# Changing a nanobody against a gas vesicle protein

Our target was a gas vesicle protein from Streptomycetaceae.

Target sequence: MIPTLITLPRTAADEIGPRRPGAIYQNADGRFEVLALITDSREAAQLLRRDSARWAVIVRDTLRPDGQPFAVGSVWTTSDYLLREGRPAYTQAA

Starting nanobody, numbered sequentially along the chain: QVQLVESGGGLVQPGGSLRLSCAASGFNFDEYMMNWVRQPPGKGLEWVSGILGGGATKTYADSVEGRFTIIRDNDKKMVYLQMTSLKTEDTAVYYCARYESWETGSRGRHEGQGTQVTVSS

A model of the two together, with the target as the first chain:
């Protein structure tokens, strides 16, 4: 069975940017592999400990093999660099 | 007081299967992502798999994806790791770990004693 892609609001899709499961990106804080996108607002709020959170990205630091995954809610900016594309995970809403 | 108790390890042949269990107590279990980490002989800790509080979102290291399945039962406060197609490289002590903030998440403070998995001919 082929999984159905999740539909995201345009603003969430813009904020998440190209982060898809399997993607690797880099910024001033490190180099990160995207493991999952969390689009359930309740779950995202719990992970980020912010009531207003609408999404979260689960990542791990690829430069620390003992590092466990953690959630980030940071908006994708020109300071983030995509090093490897991930798998499709969602489509933008019209 | 947070407690995590791993069990289910053992000696298996390559290609075999094994299911690890982790019993959790002392915290609001369904609110936390849970992880499996492992330590191969003579090596440091290596993250294996994670599962979010609701149980629907699961993550895997590349080396185990397609072979291992992480499962949780929030009513019983249990995490499981179903391992199939085991390789000698999977030999390690396996630990269950509670998700912590980035600052504390890799320190092992909320890991149990572990359970030994040995994959050998």

Every structure and outcome here is a model's prediction, plausible but never checked by measurement.

## Y32N/Y99F

Let's begin with Y32N/Y99F, a mutant predicted to bind worse than the starting design. The binder's Tyr99 had rested against target Pro69 and Phe70 and hydrogen-bonded to the Ala71 backbone, while its Tyr32 only grazed target Arg49. Phenylalanine lacks tyrosine's hydroxyl, which may have mattered, but the mutant could not be placed reliably, and neither change was tested alone.

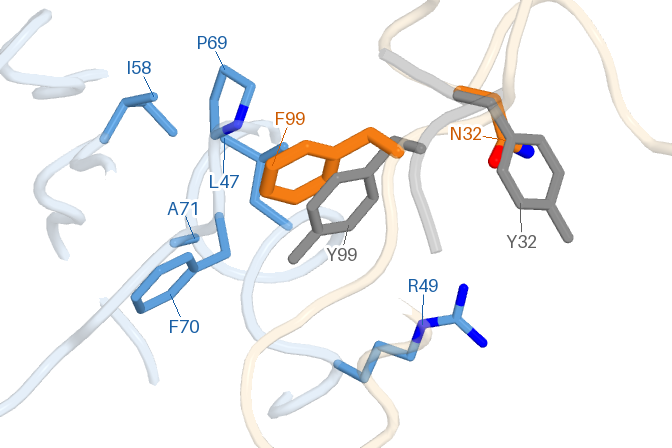
Y32N/Y99F, with old side chains in gray, new ones in orange, and target residues including Arg49, Pro69, Phe70 and Ala71 in blue. Dashes in these pictures mark polar contacts in a single prediction; the text goes by what most predictions agree on, which may be fewer bonds.

## G105R

G105R was predicted to be tolerated, with no real gain. Glycine had made no lasting contact, and the arginine leaned on target Phe70. Binder Gly108 gained a backbone hydrogen bond with target Asp66, but binder Tyr99 lost its bond to target Ala71. Perhaps these cancelled out. The starting design stayed.

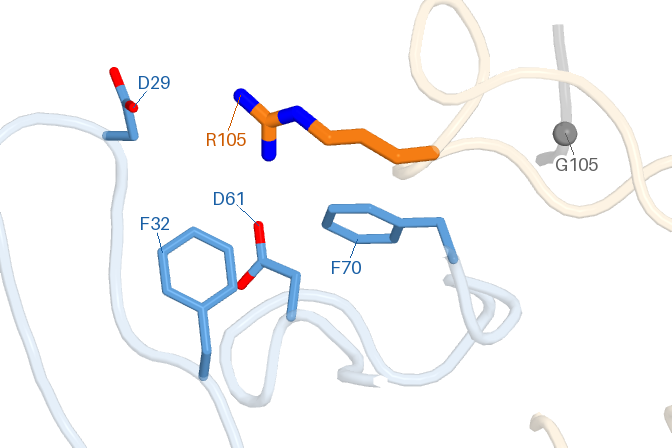
G105R near target Asp29, Phe32, Asp61 and Phe70, with the old binder overlaid on the new pose.

## L52K/S106R

With L52K/S106R, predicted affinity was much lower. Binder Leu52 had sat against target Ile38 and Leu47, and binder Ser106 had just brushed target Gln68. No dependable pose emerged, so we can only suspect that a charged lysine suited that greasy patch poorly.

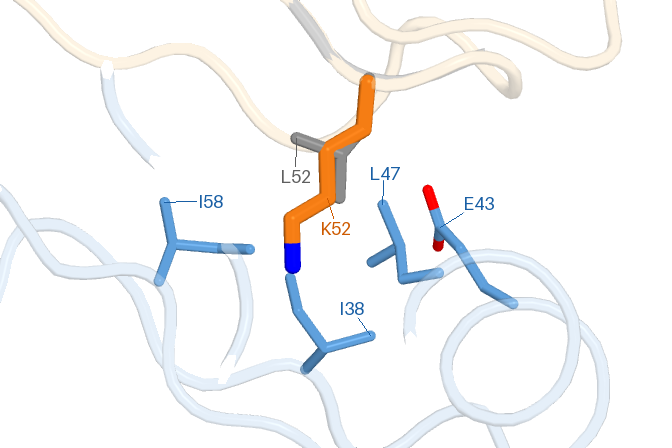
L52K overlaid on the earlier pose, near target Ile38, Glu43, Leu47 and Ile58.

## L52K/Y99I

L52K/Y99I was predicted to be very damaging, and its placement was again uncertain. It replaced both the leucine beside target Ile38 and the aromatic ring beside target Pro69 and Phe70. Both mutants carrying Lys52 fared badly, although each had a second change.

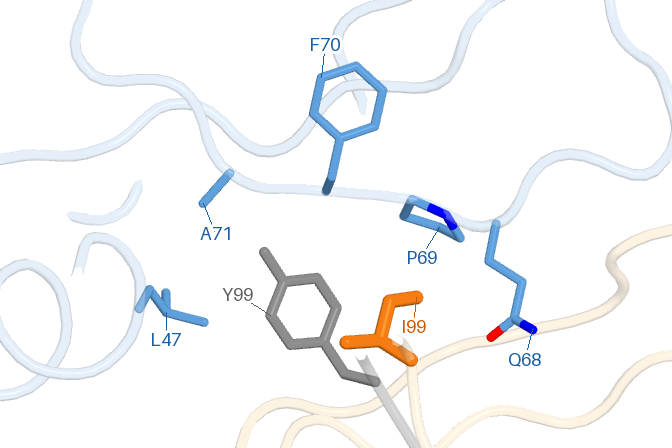
Y99I overlaid on the earlier pose, near target Gln68, Pro69, Phe70 and Ala71.

## M33V/N35K/T59M

The mutant M33V/N35K/T59M was predicted to destabilize the complex greatly. Binder Asn35 had hydrogen-bonded to target Gln68, Thr59 had touched target Leu35, and Met33 had skimmed target Leu47, Ile58 and Pro69. A long lysine may not have fitted where asparagine did, but without a trustworthy pose, that remained a guess.

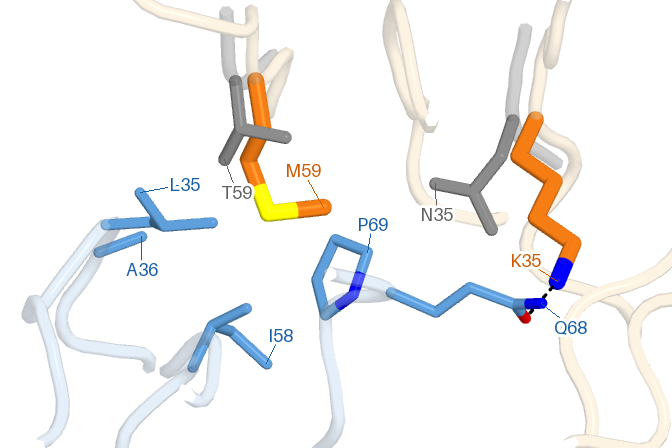
N35K/T59M with target Leu35, Ala36, Ile58, Gln68 and Pro69.

## Y32F/G105R/S106N

Next came Y32F/G105R/S106N, which was predicted to bind better and became the best design so far. Why? The contacts did not tell us. Faint touches on target Arg49 and Gln68 disappeared, and none of the new residues held the target consistently.

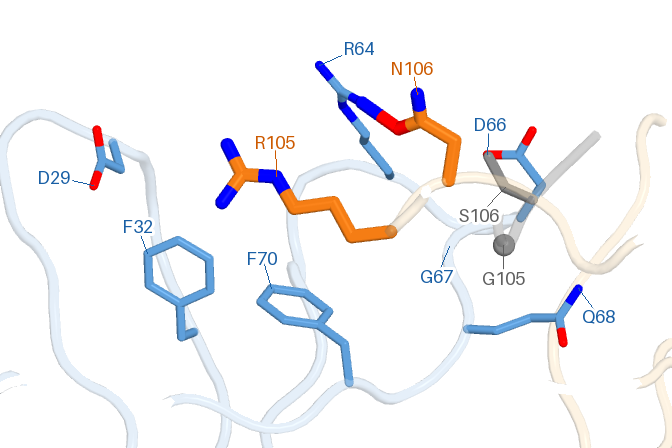
G105R/S106N near target Asp29, Phe32, Asp66, Gln68 and Phe70.

## R107S/G108K

On that background, the predicted effect of R107S/G108K was positive, and both changes were carried forward. Binder Arg107 had formed a salt bridge with target Asp66, whereas Ser107 hydrogen-bonded to target Gln68 through both backbone and side chain. Lys108, like the glycine before it, found no regular partner.

Elsewhere, binder Ser101 gained a backbone bond to target Gln68, Trp102 bonded to the target's Leu47 backbone, and Glu46 met target Pro65, although binder Trp47 left Gln68. The small serine may have let the loop settle around that glutamine.

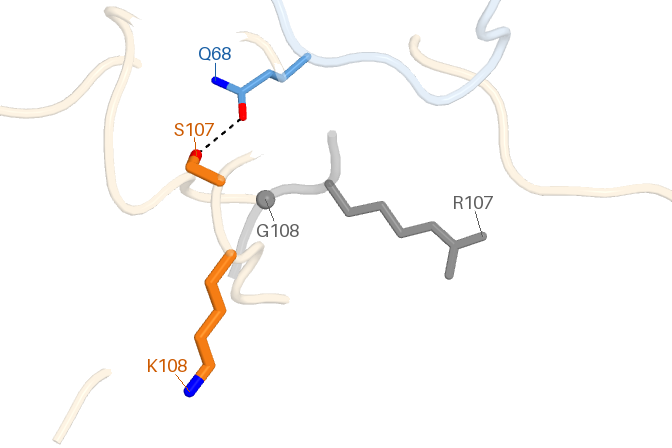
R107S/G108K and target Gln68, with the old binder overlaid on the new pose.

## T59Y/Y99R/R105E

T59Y/Y99R/R105E was predicted to bind far worse than the best design so far. Look at what binder Arg105 had been doing by this stage: it formed a salt bridge with target Asp61, hydrogen-bonded to the Asp29 backbone, and lay against Phe32 and Phe70. Glutamate kept none of this, plausibly because Asp61 repelled it. Binder Tyr59 and Arg99 touched more of the target than their predecessors, but the pose shifted, and binder Asp62 lost its salt bridge to target Arg84.

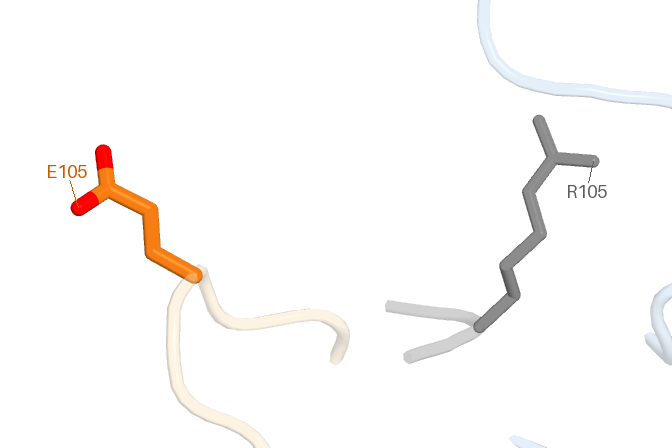
R105E, with the old binder overlaid on the new pose and no target residue near enough to draw.

## R105S/R109M

Predicted affinity was also far lower for R105S/R109M. Binder Ser105 still touched target Phe70 and found a hydrogen bond to Arg64, but gave up the target's Asp29, Phe32 and Asp61. Binder Arg109 had scarcely reached target Asp66, and methionine made no stable contact, so position 105 seemed the likelier cause.

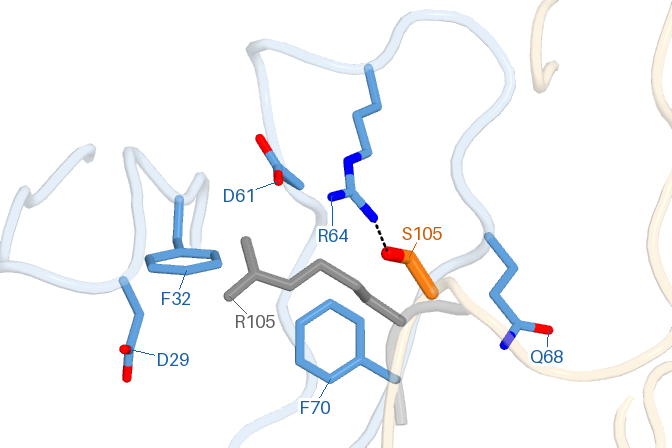
R105S with target Asp29, Phe32, Asp61, Arg64 and Phe70.

## R105V

R105V, a single change, was predicted to be damaging. Valine merely grazed target Arg64, and the arginine's network vanished. Despite some new contacts elsewhere, binder Glu103 also lost its salt bridge to target Arg49. Here we had the position isolated, and it apparently called for arginine's reach and positive charge.

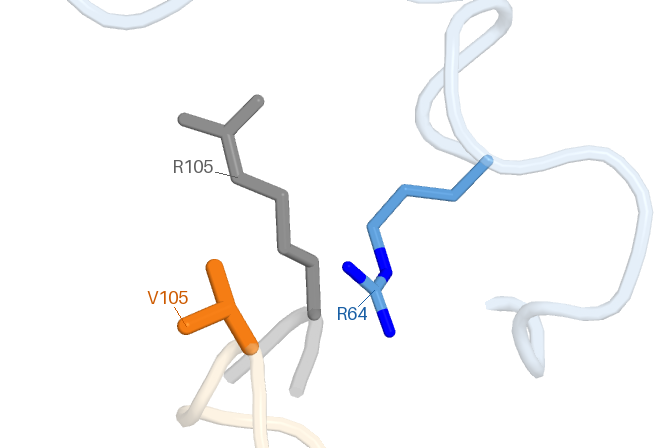
R105V and target Arg64, with the old binder overlaid on the new pose.

## W102K

W102K had a strongly negative predicted effect. Binder Trp102 had leaned on target Leu47, hydrogen-bonded to its backbone, and paired backbone to backbone with target Ala71. Lysine managed only a glancing contact with target Phe70. Its charge was probably unwelcome on this nonpolar surface.

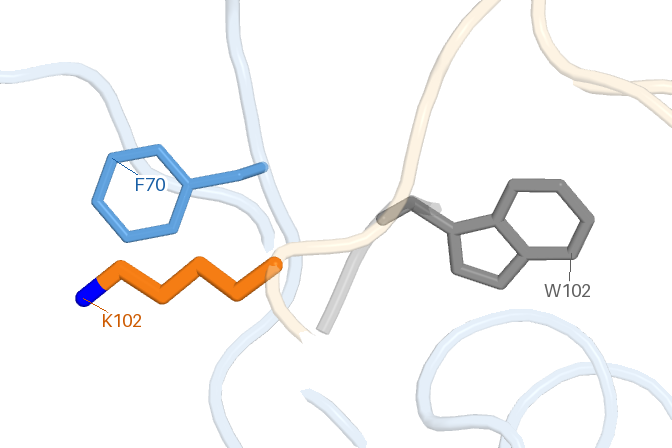
W102K and target Phe70, with the old binder overlaid on the new pose.

## W102M

W102M was predicted to be highly advantageous, and it became the best design so far. Methionine gave up the hydrogen bond to target Leu47 but kept the backbone bond with Ala71, and it nestled among the target's Leu47, Ile58, Pro69 and Phe70. A flexible, uncharged chain seemed to fill this hollow better than either a rigid ring or lysine.

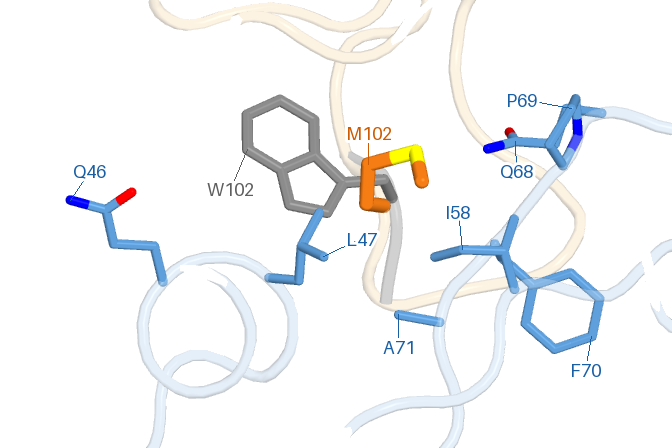
W102M among target Leu47, Ile58, Pro69, Phe70 and Ala71.

## L52F

L52F was predicted to destabilize the complex. Binder Leu52 had contacted target Ile38, and phenylalanine reached Ala36 and Ile58 as well. However, binder Thr57 lost its own hold on Ile38, suggesting that the ring crowded its neighbor. Notice that touching more residues was not enough.

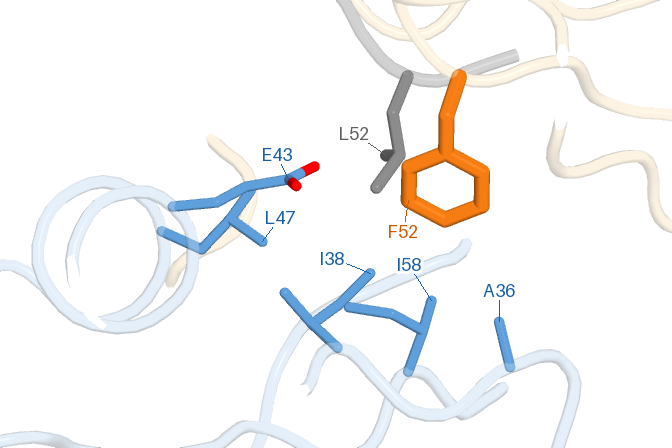
L52F with target Ala36, Ile38, Leu47 and Ile58.

## Y99T/T104L

For Y99T/T104L, predicted affinity was much lower. Binder residue 99 moved from target Gln68 to Ile58 and Phe70, and residue 104 lost its backbone bond to Gln68. The nanobody shifted, and its Glu46 and Trp47 let go of target Pro65. Loosening the grip on Gln68 may have unseated it.

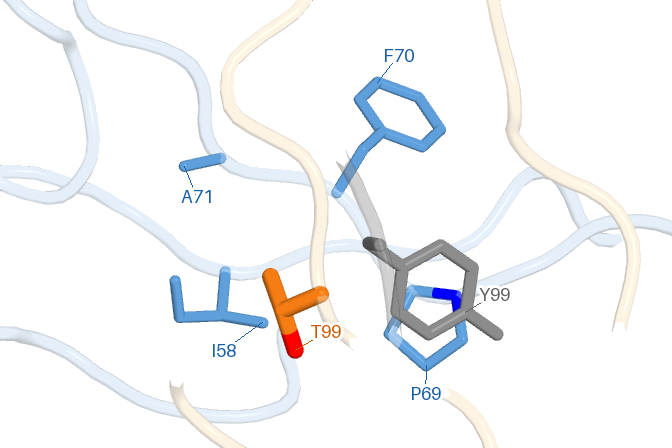
Y99T near target Ile58, Pro69, Phe70 and Ala71, with the old binder overlaid on the new pose.

## M102V/T104A

M102V/T104A was predicted to bind worse. Both backbone hydrogen bonds survived, from binder Val102 to target Ala71 and from binder Ala104 to target Gln68. What went missing was methionine's hydrophobic contact. Valine was probably too short, though the alanine could have contributed.

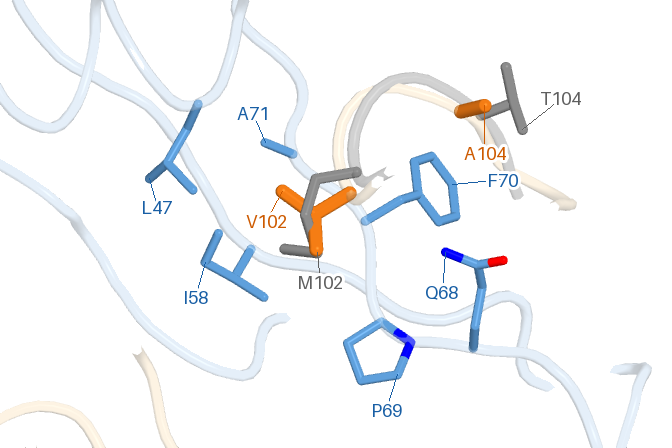
M102V/T104A with target Leu47, Ile58, Gln68, Phe70 and Ala71.

## T57I/T104L

T57I/T104L left predicted affinity essentially unchanged and was not kept. Binder Ile57 only skimmed target Ile38, where threonine had sat firmly, while binder Tyr99 and Glu103 picked up target Pro69 and Leu48, respectively. This time binder Leu104 retained the backbone bond to target Gln68, which hinted that Y99T had been the main trouble in Y99T/T104L.

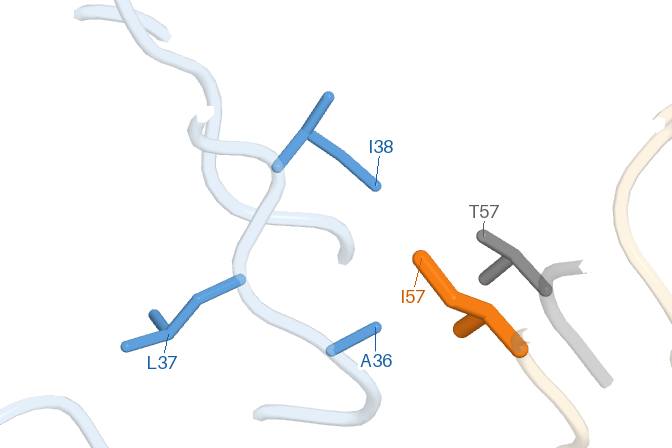
T57I with target Ala36, Leu37 and Ile38.

## What this target wanted

The best design overall carried Y32F/W102M/G105R/S106N/R107S/G108K. It was predicted to bind far better than the start, with a confidently modelled interface.

Final sequence: QVQLVESGGGLVQPGGSLRLSCAASGFNFDEFMMNWVRQPPGKGLEWVSGILGGGATKTYADSVEGRFTIIRDNDKKMVYLQMTSLKTEDTAVYYCARYESMETRNSKRHEGQGTQVTVSS

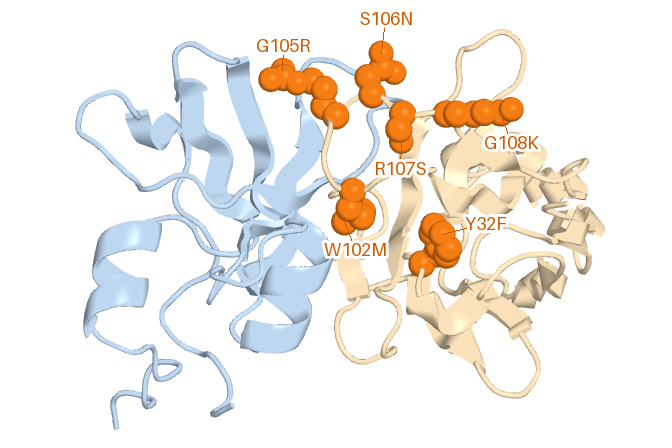
The whole final complex, with the target in pale blue, the binder in pale orange, and side chains that differ from the start as orange spheres.

So what should you take home? The predictions favored a flexible hydrophobic side chain at binder position 102, with methionine the best of those tried, reaching target Leu47, Ile58, Pro69 and Phe70. They favored arginine at 105, facing target Asp61 between Phe32 and Phe70, although its value appeared only alongside other changes. They also favored a loop gathered around target Gln68, using the binder's Tyr99, a small polar Ser107, and the backbones of residues 101 and 104.

Around that core, the preferred design kept binder Trp47 against target Leu35, Arg60 and Pro69, and the moderately sized Leu52 and Thr57 against target Ile38. Acidic binder residues at 62 and 103 paired with target Arg84 and Arg49.

The predictions argued against lysine at 102, phenylalanine at 52, and giving up Arg105. Less certainly, because those changes came in combinations, they also disfavored lysine at 52, valine at 102, and replacing Tyr99.